# Mutations in a minibinder against a DUF6943 family protein

A tyrosine projected from a helix of the target, a DUF6943 family protein, and met three hydrophobic side chains of an 89-residue helical minibinder. Every structure and binding effect described here was predicted by computation, and none was measured.

Target sequence: MYLIQSYSVNSSLQADFYIQSKGVNAGKPMREPSANCFIVLTDRSQLLPDYFYYMVLAAFNTGIFRKYLSGSVIPFLTQKDFSKALLEYYKRGG

Starting binder: NEEEEKEYEKVLEKILREIIGYSEKEAKKIAKKIAKKVEKDPVLKNLFNELLVAFGKYKQYRDGPKYSPEDLKKAKEDLKKKMKKLISQ

Folding the sequences together gives this model.
């Protein structure tokens, strides 16, 4: 239904939107890329980007991604931990 | 934070105008007021998060590949109910 990958300026992949990958706000969905983000690609035949965007935003607003941050100096969110956090939020009934 | 508040305001304005039926001016006014309250109140923030998911679901049935008038009707009514609940706070 969706794929996330690390953002690269040189990539030819067109992203549907972006997710911040570093800092205390890691997990925040964004309409424009930044230096440290994931790209998101949705299978539009199954899931529209805006639906997934608002799902991620709702989870982010609860602070759930903060439980999954790694690193001591500059916090970061891995793709695996993003998926775990999102699953936790929606398994809980979000 | 002000950037998040403005994003909330845009979503609220769209729902107030398209689903509830407020004028553009009234929708902007009400959306700004609610967005400020959502920033300050965890209970309202939870209701807003439910609204966000309901809005996304409505758009999925409105604009997505799967045609289902019944699912669209249900999604629209759920979204309207959630928006009205948030207004009443």
């Amino acid at each position: 239904m969706y794929l996330i990958q690390s953002y690269s300026v040189n990539s030819s992949l067109q992203a549907d939107f972006y997710i911040q990958s570093k800092g205390v706000n890691a997990g925040k969905p964004m309409r424009e890329p930044s230096a440290n983000c994931f790209i998101v690609l949705t299978d539009r035949s199954q899931l529209l980007p805006d639906y997934f965007y608002y799902m991620v935003l709702a989870a982010f607003n609860t602070g759930i991604f903060r439980k999954y941050l790694s690193g001591s100096v500059i916090p970061f969110l891995t793709q695996k931990d993003f998926s775990k956090a999102l699953l936790e939020y929606y398994k809980r009934g979000g | 934070n002000e950037e998040e508040e403005k994003e909330y305001e845009k979503v609220l304005e769209k729902i107030l105008r398209e689903i509830i039926g407020y004028s553009e001016k009234e929708a902007k006014k009400i959306a700004k007021k609610i967005a400020k309250k959502v920033e300050k109140d965890p209970v309202l923030k939870n209701l807003f998060n439910e609204l966000l998911v309901a809005f996304g679901k409505y758009k999925q049935y409105r604009d997505g590949p799967k045609y289902s008038p019944e699912d669209l009707k249900k999604a629209k009514e759920d979204l309207k109910k959630k928006m009205k609940k948030l207004i009443s706070q």

That tyrosine was target Tyr54, and its partners were binder Val11 on helix 1 and Leu52 and Phe55 on helix 3. All mutations below were in the binder, and each variant was built on and compared with the baseline, the best design up to that point.

Variant 1. With N49E/L52K, predicted affinity fell. On helix 3, binder Asn49 had hydrogen-bonded to target Asn61, and binder Leu52 had rested against target Tyr54 and Leu57. The variant could not be placed reliably, perhaps because two charges had entered a close-fitting, uncharged patch.

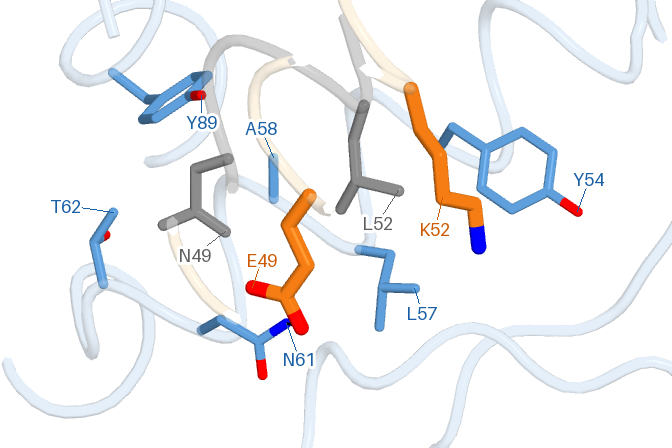
N49E/L52K near target Tyr54, Leu57, Ala58 and Asn61, with old side chains gray, new ones orange and target residues blue. Only one of the repeated predictions is pictured each time, with dashes for its possible hydrogen bonds; the discussion ignores those that don't recur across predictions.

Variant 2. K25E/K45M/K80E raised predicted affinity and became the baseline. Binder Met45, on helix 3, lay against target Asn61 as the lysine had, while positions 25 and 80 stayed out of the interface. An uncharged methionine may have been easier to bury there, although the shift toward negative overall charge could also have mattered.

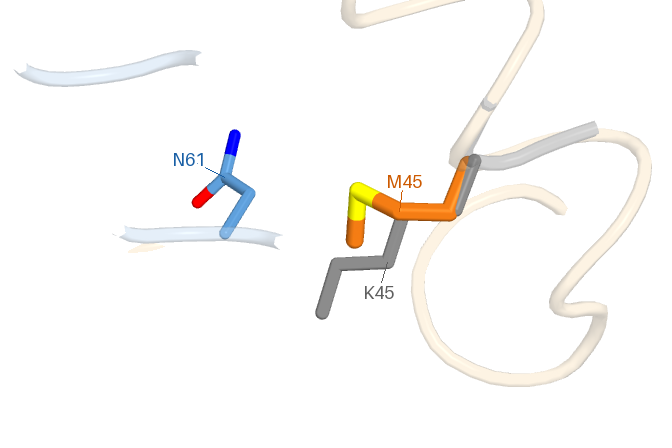
K45M beside target Asn61.

Variant 3. E4Q/Y8N/K66G left predicted affinity about level and was not kept. Helix 1 gave up both the salt bridge from binder Glu4 to target Lys28 and the hydrogen bond from binder Tyr8 to target Asn61. Binder loop position 66 had no lasting contact in either form. Neither lost bond appeared essential.

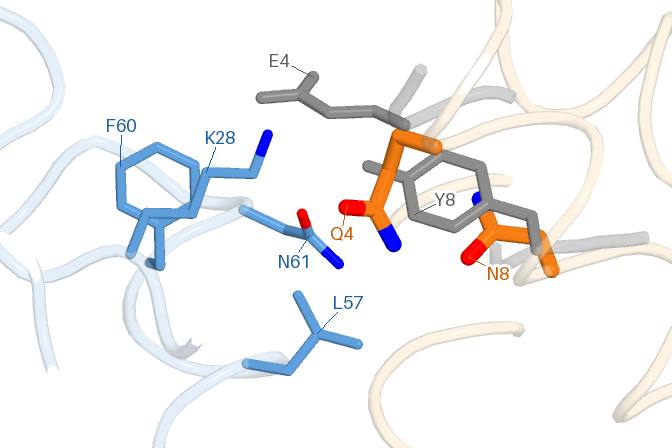
E4Q/Y8N near target Lys28, Leu57, Phe60 and Asn61.

Variant 4. For E2K/K66G, predicted affinity fell. Neither binder position engaged the target before or after, so contacts offered no explanation. K66G had also been in the neutral variant 3, which cast some suspicion on E2K, since a positive charge near the start of a helix tends to destabilize it.

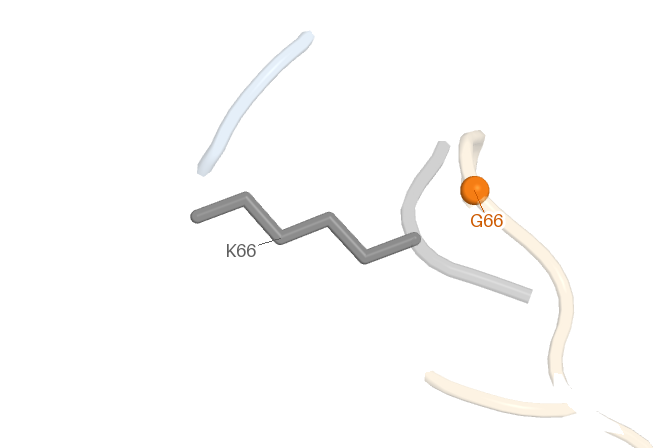
K66G, with no target residue near enough to draw.

Variant 5. E4A/Y8F/F48Q lowered predicted affinity. The binder again lost its salt bridge to target Lys28 and the Tyr8 hydrogen bond, along with a faint contact between its Phe48 and target Asn61. Elsewhere, binder Glu7 gained a salt bridge to target Arg31, and binder Lys59 stopped leaning on target Asp50. Because variant 3 had tolerated the first two losses, removing the bulky Phe48 from helix 3 was a plausible but unproven cause.

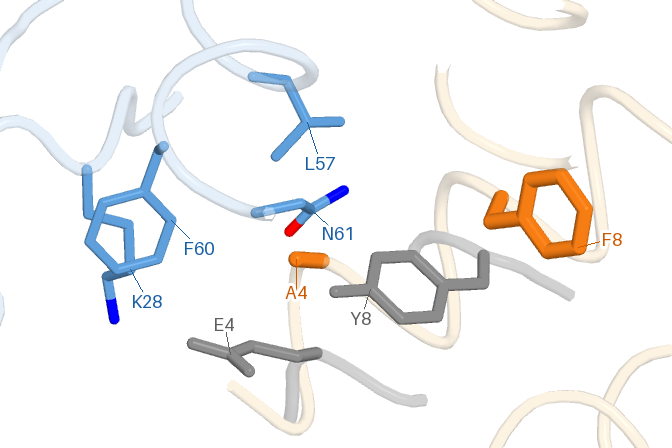
E4A/Y8F near target Lys28, Leu57, Phe60 and Asn61.

Variant 6. After I20L/I34V/L51V, predicted affinity rose, and all three mutations were carried forward. None of these positions, on helices 1, 2 and 3, made steady contact with the target, but binder Asn49 gained a hydrogen bond to the backbone of target Ala58. Small changes in the binder's internal packing may have seated helix 3 better.

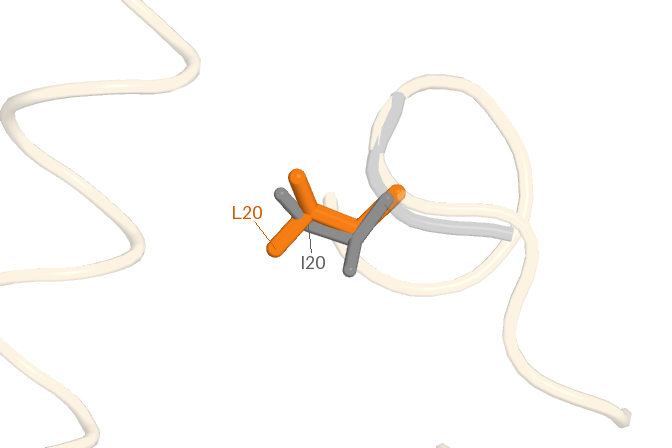
I20L, with no target residue within drawing range.

Variant 7. L52M/Q60Y sent predicted affinity sharply down. Binder Gln60, late in helix 3, had hydrogen-bonded to the backbone of target Gln46 and Leu48 while nestling against target Leu47, Leu48 and Tyr51. No dependable binding arrangement emerged for the variant. Tyrosine probably could not reproduce the amide's bonds, though methionine may also have fitted target Tyr54 and Leu57 less well than leucine.

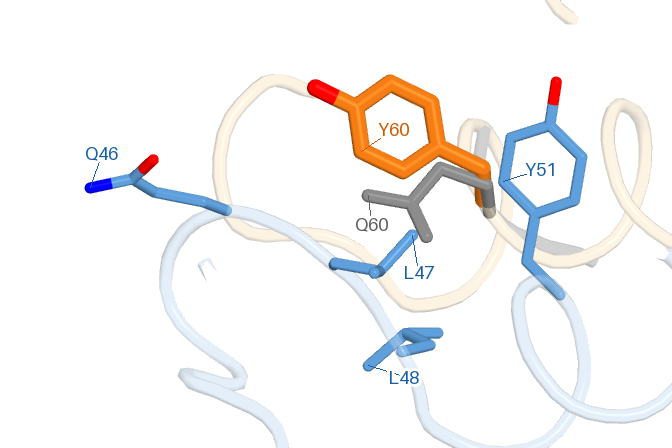
Q60Y laid onto the earlier design's pose, near target Gln46, Leu47, Leu48 and Tyr51.

Variant 8. E4Q/K10E brought a rise in predicted affinity and entered the baseline. Binder Gln4 still lay against target Lys28, now without a salt bridge, and position 10, also on helix 1, had no regular target partner. The contacts did not explain the gain, but they again suggested that this salt bridge was dispensable.

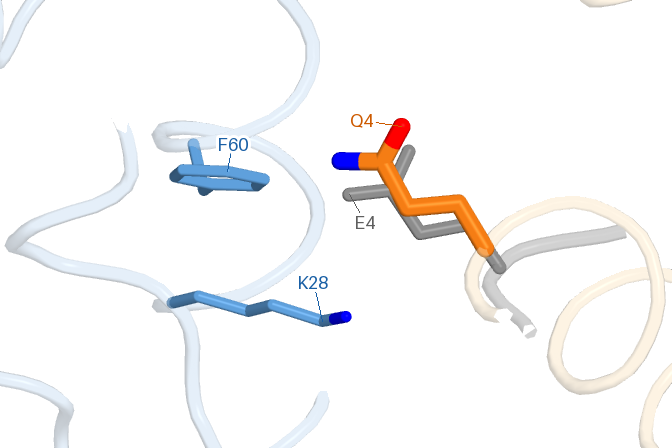
E4Q beside target Lys28 and Phe60.

Variant 9. With F48L/L52D/V53I, predicted affinity fell steeply. Binder Phe48 and Val53 had only grazed the target, whereas binder Leu52 had sat firmly on target Tyr54 and Leu57. The modelled complex became unreliable. Placing a short, charged aspartate against that hydrophobic pair was the likeliest cause, although it was not tested alone.

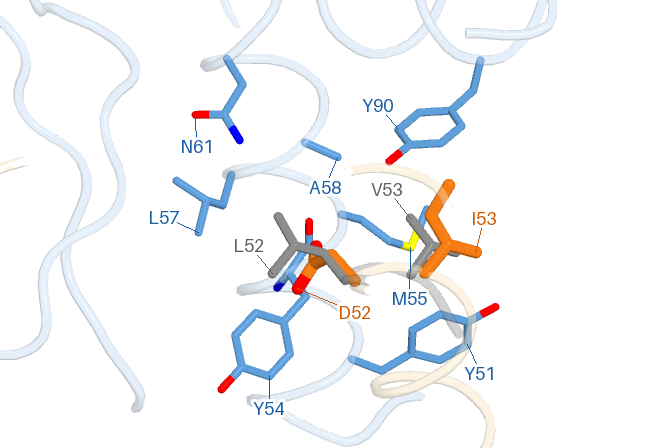
L52D/V53I superimposed on the earlier design's pose, near target Tyr54, Leu57, Ala58 and Tyr90.

Variant 10. F48V/K57L/P65T produced a large fall in predicted affinity. Binder Leu57 kept the lysine's contact with target Tyr51, but binder Thr65 lost the proline's contact with target Ser45, and binder Val48 no longer brushed target Asn61. Binder Gln60 also parted from target Leu47, while binder Gln4 gained a hydrogen bond to target Asn61. A looser loop or poorer support for helix 3 could have been responsible.

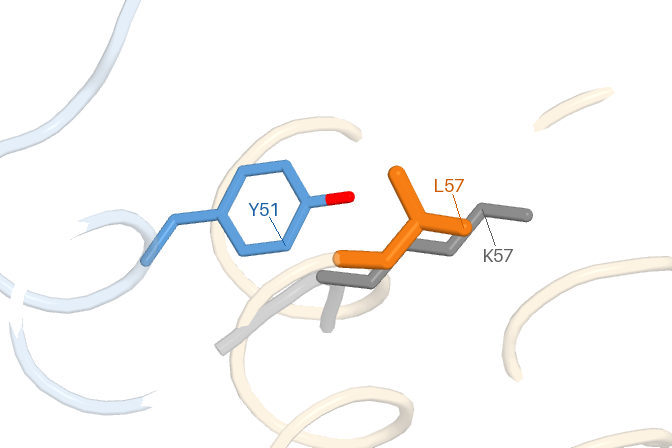
K57L beside target Tyr51.

Variant 11. Under I19V/D63E/K85E, predicted affinity held roughly steady, and the baseline was retained. The longer binder Glu63 reached target Leu48, which the aspartate had only skimmed. However, binder Gln60 lost packing against target Leu47 and Leu48, as did binder Glu7 against target Tyr53, so gains and losses may have cancelled. Binder positions 19 and 85 stayed outside the interface.

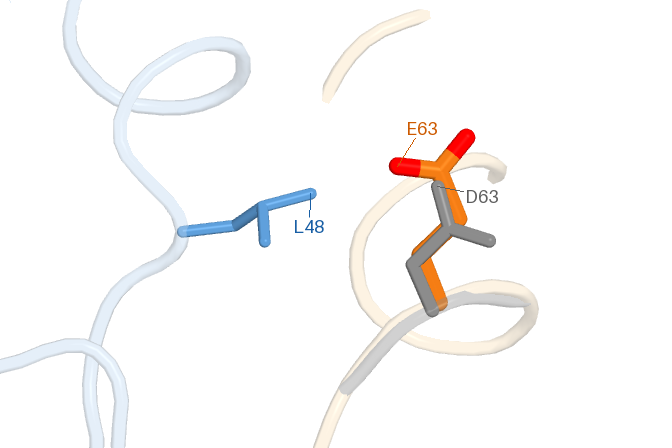
D63E beside target Leu48.

Variant 12. Y8L/M45Q/G56Y cut predicted affinity severely. Binder Tyr8 and Met45 had both contacted target Asn61, and binder Gly56 on helix 3 had lain just within reach of target Tyr51 and Tyr54. The variant found no convincing placement. A tyrosine ring probably lacked room where glycine had been, though the other two mutations may have contributed.

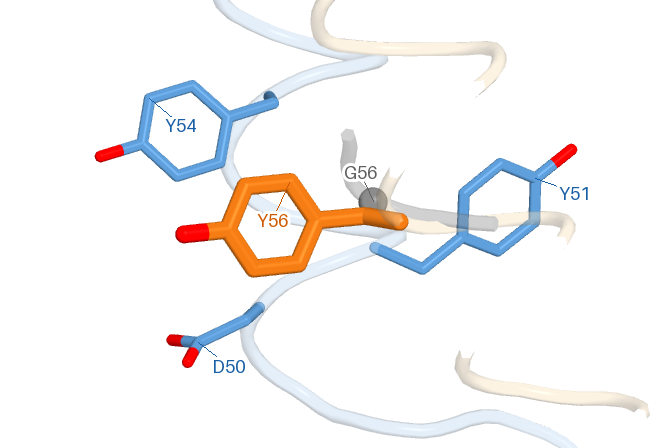
G56Y near target Asp50, Tyr51 and Tyr54.

Variant 13. With Q4N/V11R, predicted affinity dropped far below the baseline. Binder Gln4 had touched target Lys28, and binder Val11 had covered part of target Tyr54. New contacts could not be assigned with confidence. A long, charged arginine in place of a compact hydrophobic residue seemed more disruptive than shortening an amide side chain.

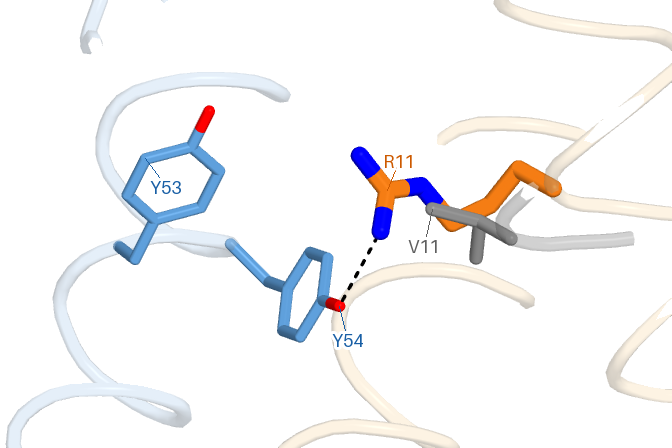
V11R beside target Tyr53 and Tyr54.

Variant 14. V53I/Y61K raised predicted affinity, and both mutations were kept. Binder Val53 had made only glancing contacts, whereas Ile53 settled against target Ala58 and Tyr90. Its extra carbon probably filled a small hydrophobic gap. Binder position 61, also on helix 3, had no steady contact either way, but an effect of its new charge could not be excluded.

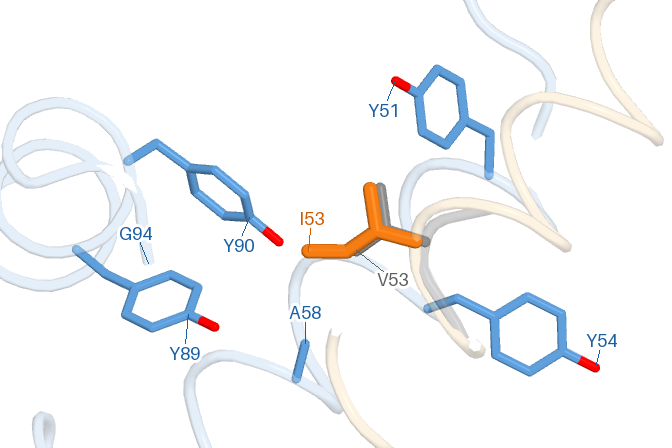
V53I among target Tyr51, Tyr54, Ala58 and Tyr90.

Variant 15. F55K/K57Y made predicted affinity fall sharply. Binder Phe55 had pressed against target Tyr54, and binder Lys57 against target Tyr51. No trustworthy complex was obtained. Replacing an aromatic partner of target Tyr54 with a charge was a likely cause, and the new tyrosine may have added crowding.

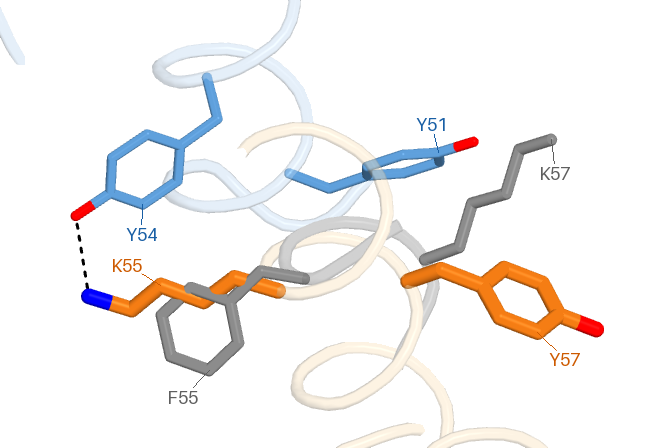
F55K/K57Y beside target Tyr51 and Tyr54.

Variant 16. For N49E/L52M/Q60W, the fall in predicted affinity was large. Binder Asn49 and Gln60 had both hydrogen-bonded to the target backbone, on either side of binder Leu52, and the variant's position on the target was left uncertain. Glutamate lacks the amide's hydrogen-bond donor and tryptophan is much bulkier than glutamine, so both anchors may have failed. The share due to L52M remained unknown.

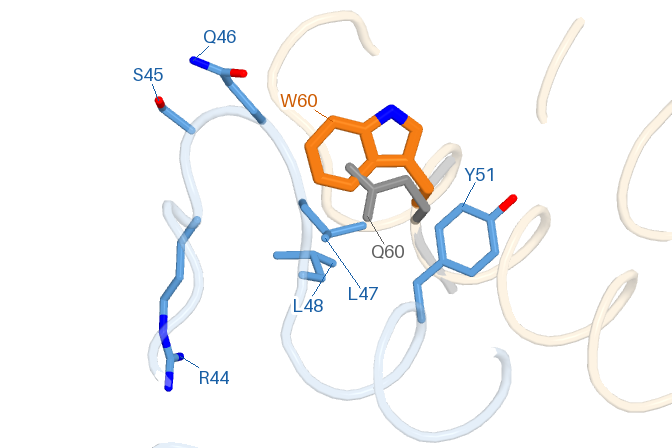
Q60W laid onto the earlier design's pose, near target Gln46, Leu47, Leu48 and Tyr51.

The best design overall was variant 14, with predicted affinity far above that of the start and a confidently modelled interface. It carried E4Q/K10E/I20L/K25E/I34V/K45M/L51V/V53I/Y61K/K80E.

Final binder: NEEQEKEYEEVLEKILREILGYSEEEAKKIAKKVAKKVEKDPVLMNLFNEVLIAFGKYKQKRDGPKYSPEDLKKAKEDLEKKMKKLISQ

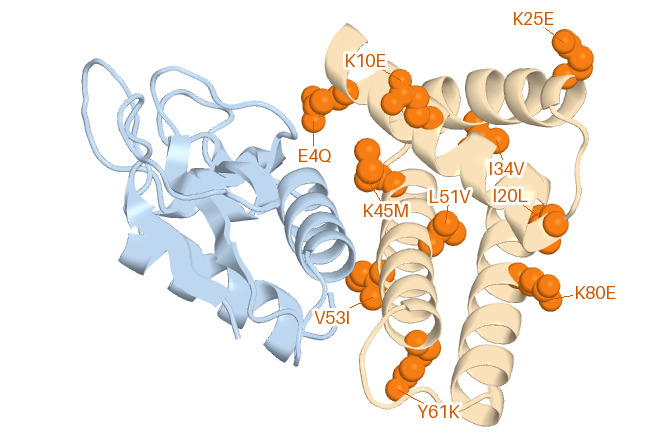
The whole final complex, with the target pale blue, the binder pale orange and side chains that differ from the start as orange spheres.

The predictions favored a hydrophobic center, with binder Val11, Leu52 and Phe55 around target Tyr54, and binder Ile53 against target Ala58 and Tyr90. They favored neutral amides on either side of it: binder Asn49 bonded to target Asn61 and the Ala58 backbone, and binder Gln60 to the target's loop backbone at Gln46 and Leu48. Around these, the best design set binder Met45 against target Asn61, binder Lys57 against target Tyr51 and binder Pro65 against target Ser45. Binder Lys59 and Glu3 formed salt bridges with target Asp50 and Lys28, respectively, while the polar bonds from binder positions 4 and 8 appeared optional.

Since every variant combined mutations, these preferences were inferences. On that footing, the predictions favored keeping charges away from binder positions 11, 49, 52 and 55, avoiding large rings at 56 and 60, and leaving binder Phe48 in place.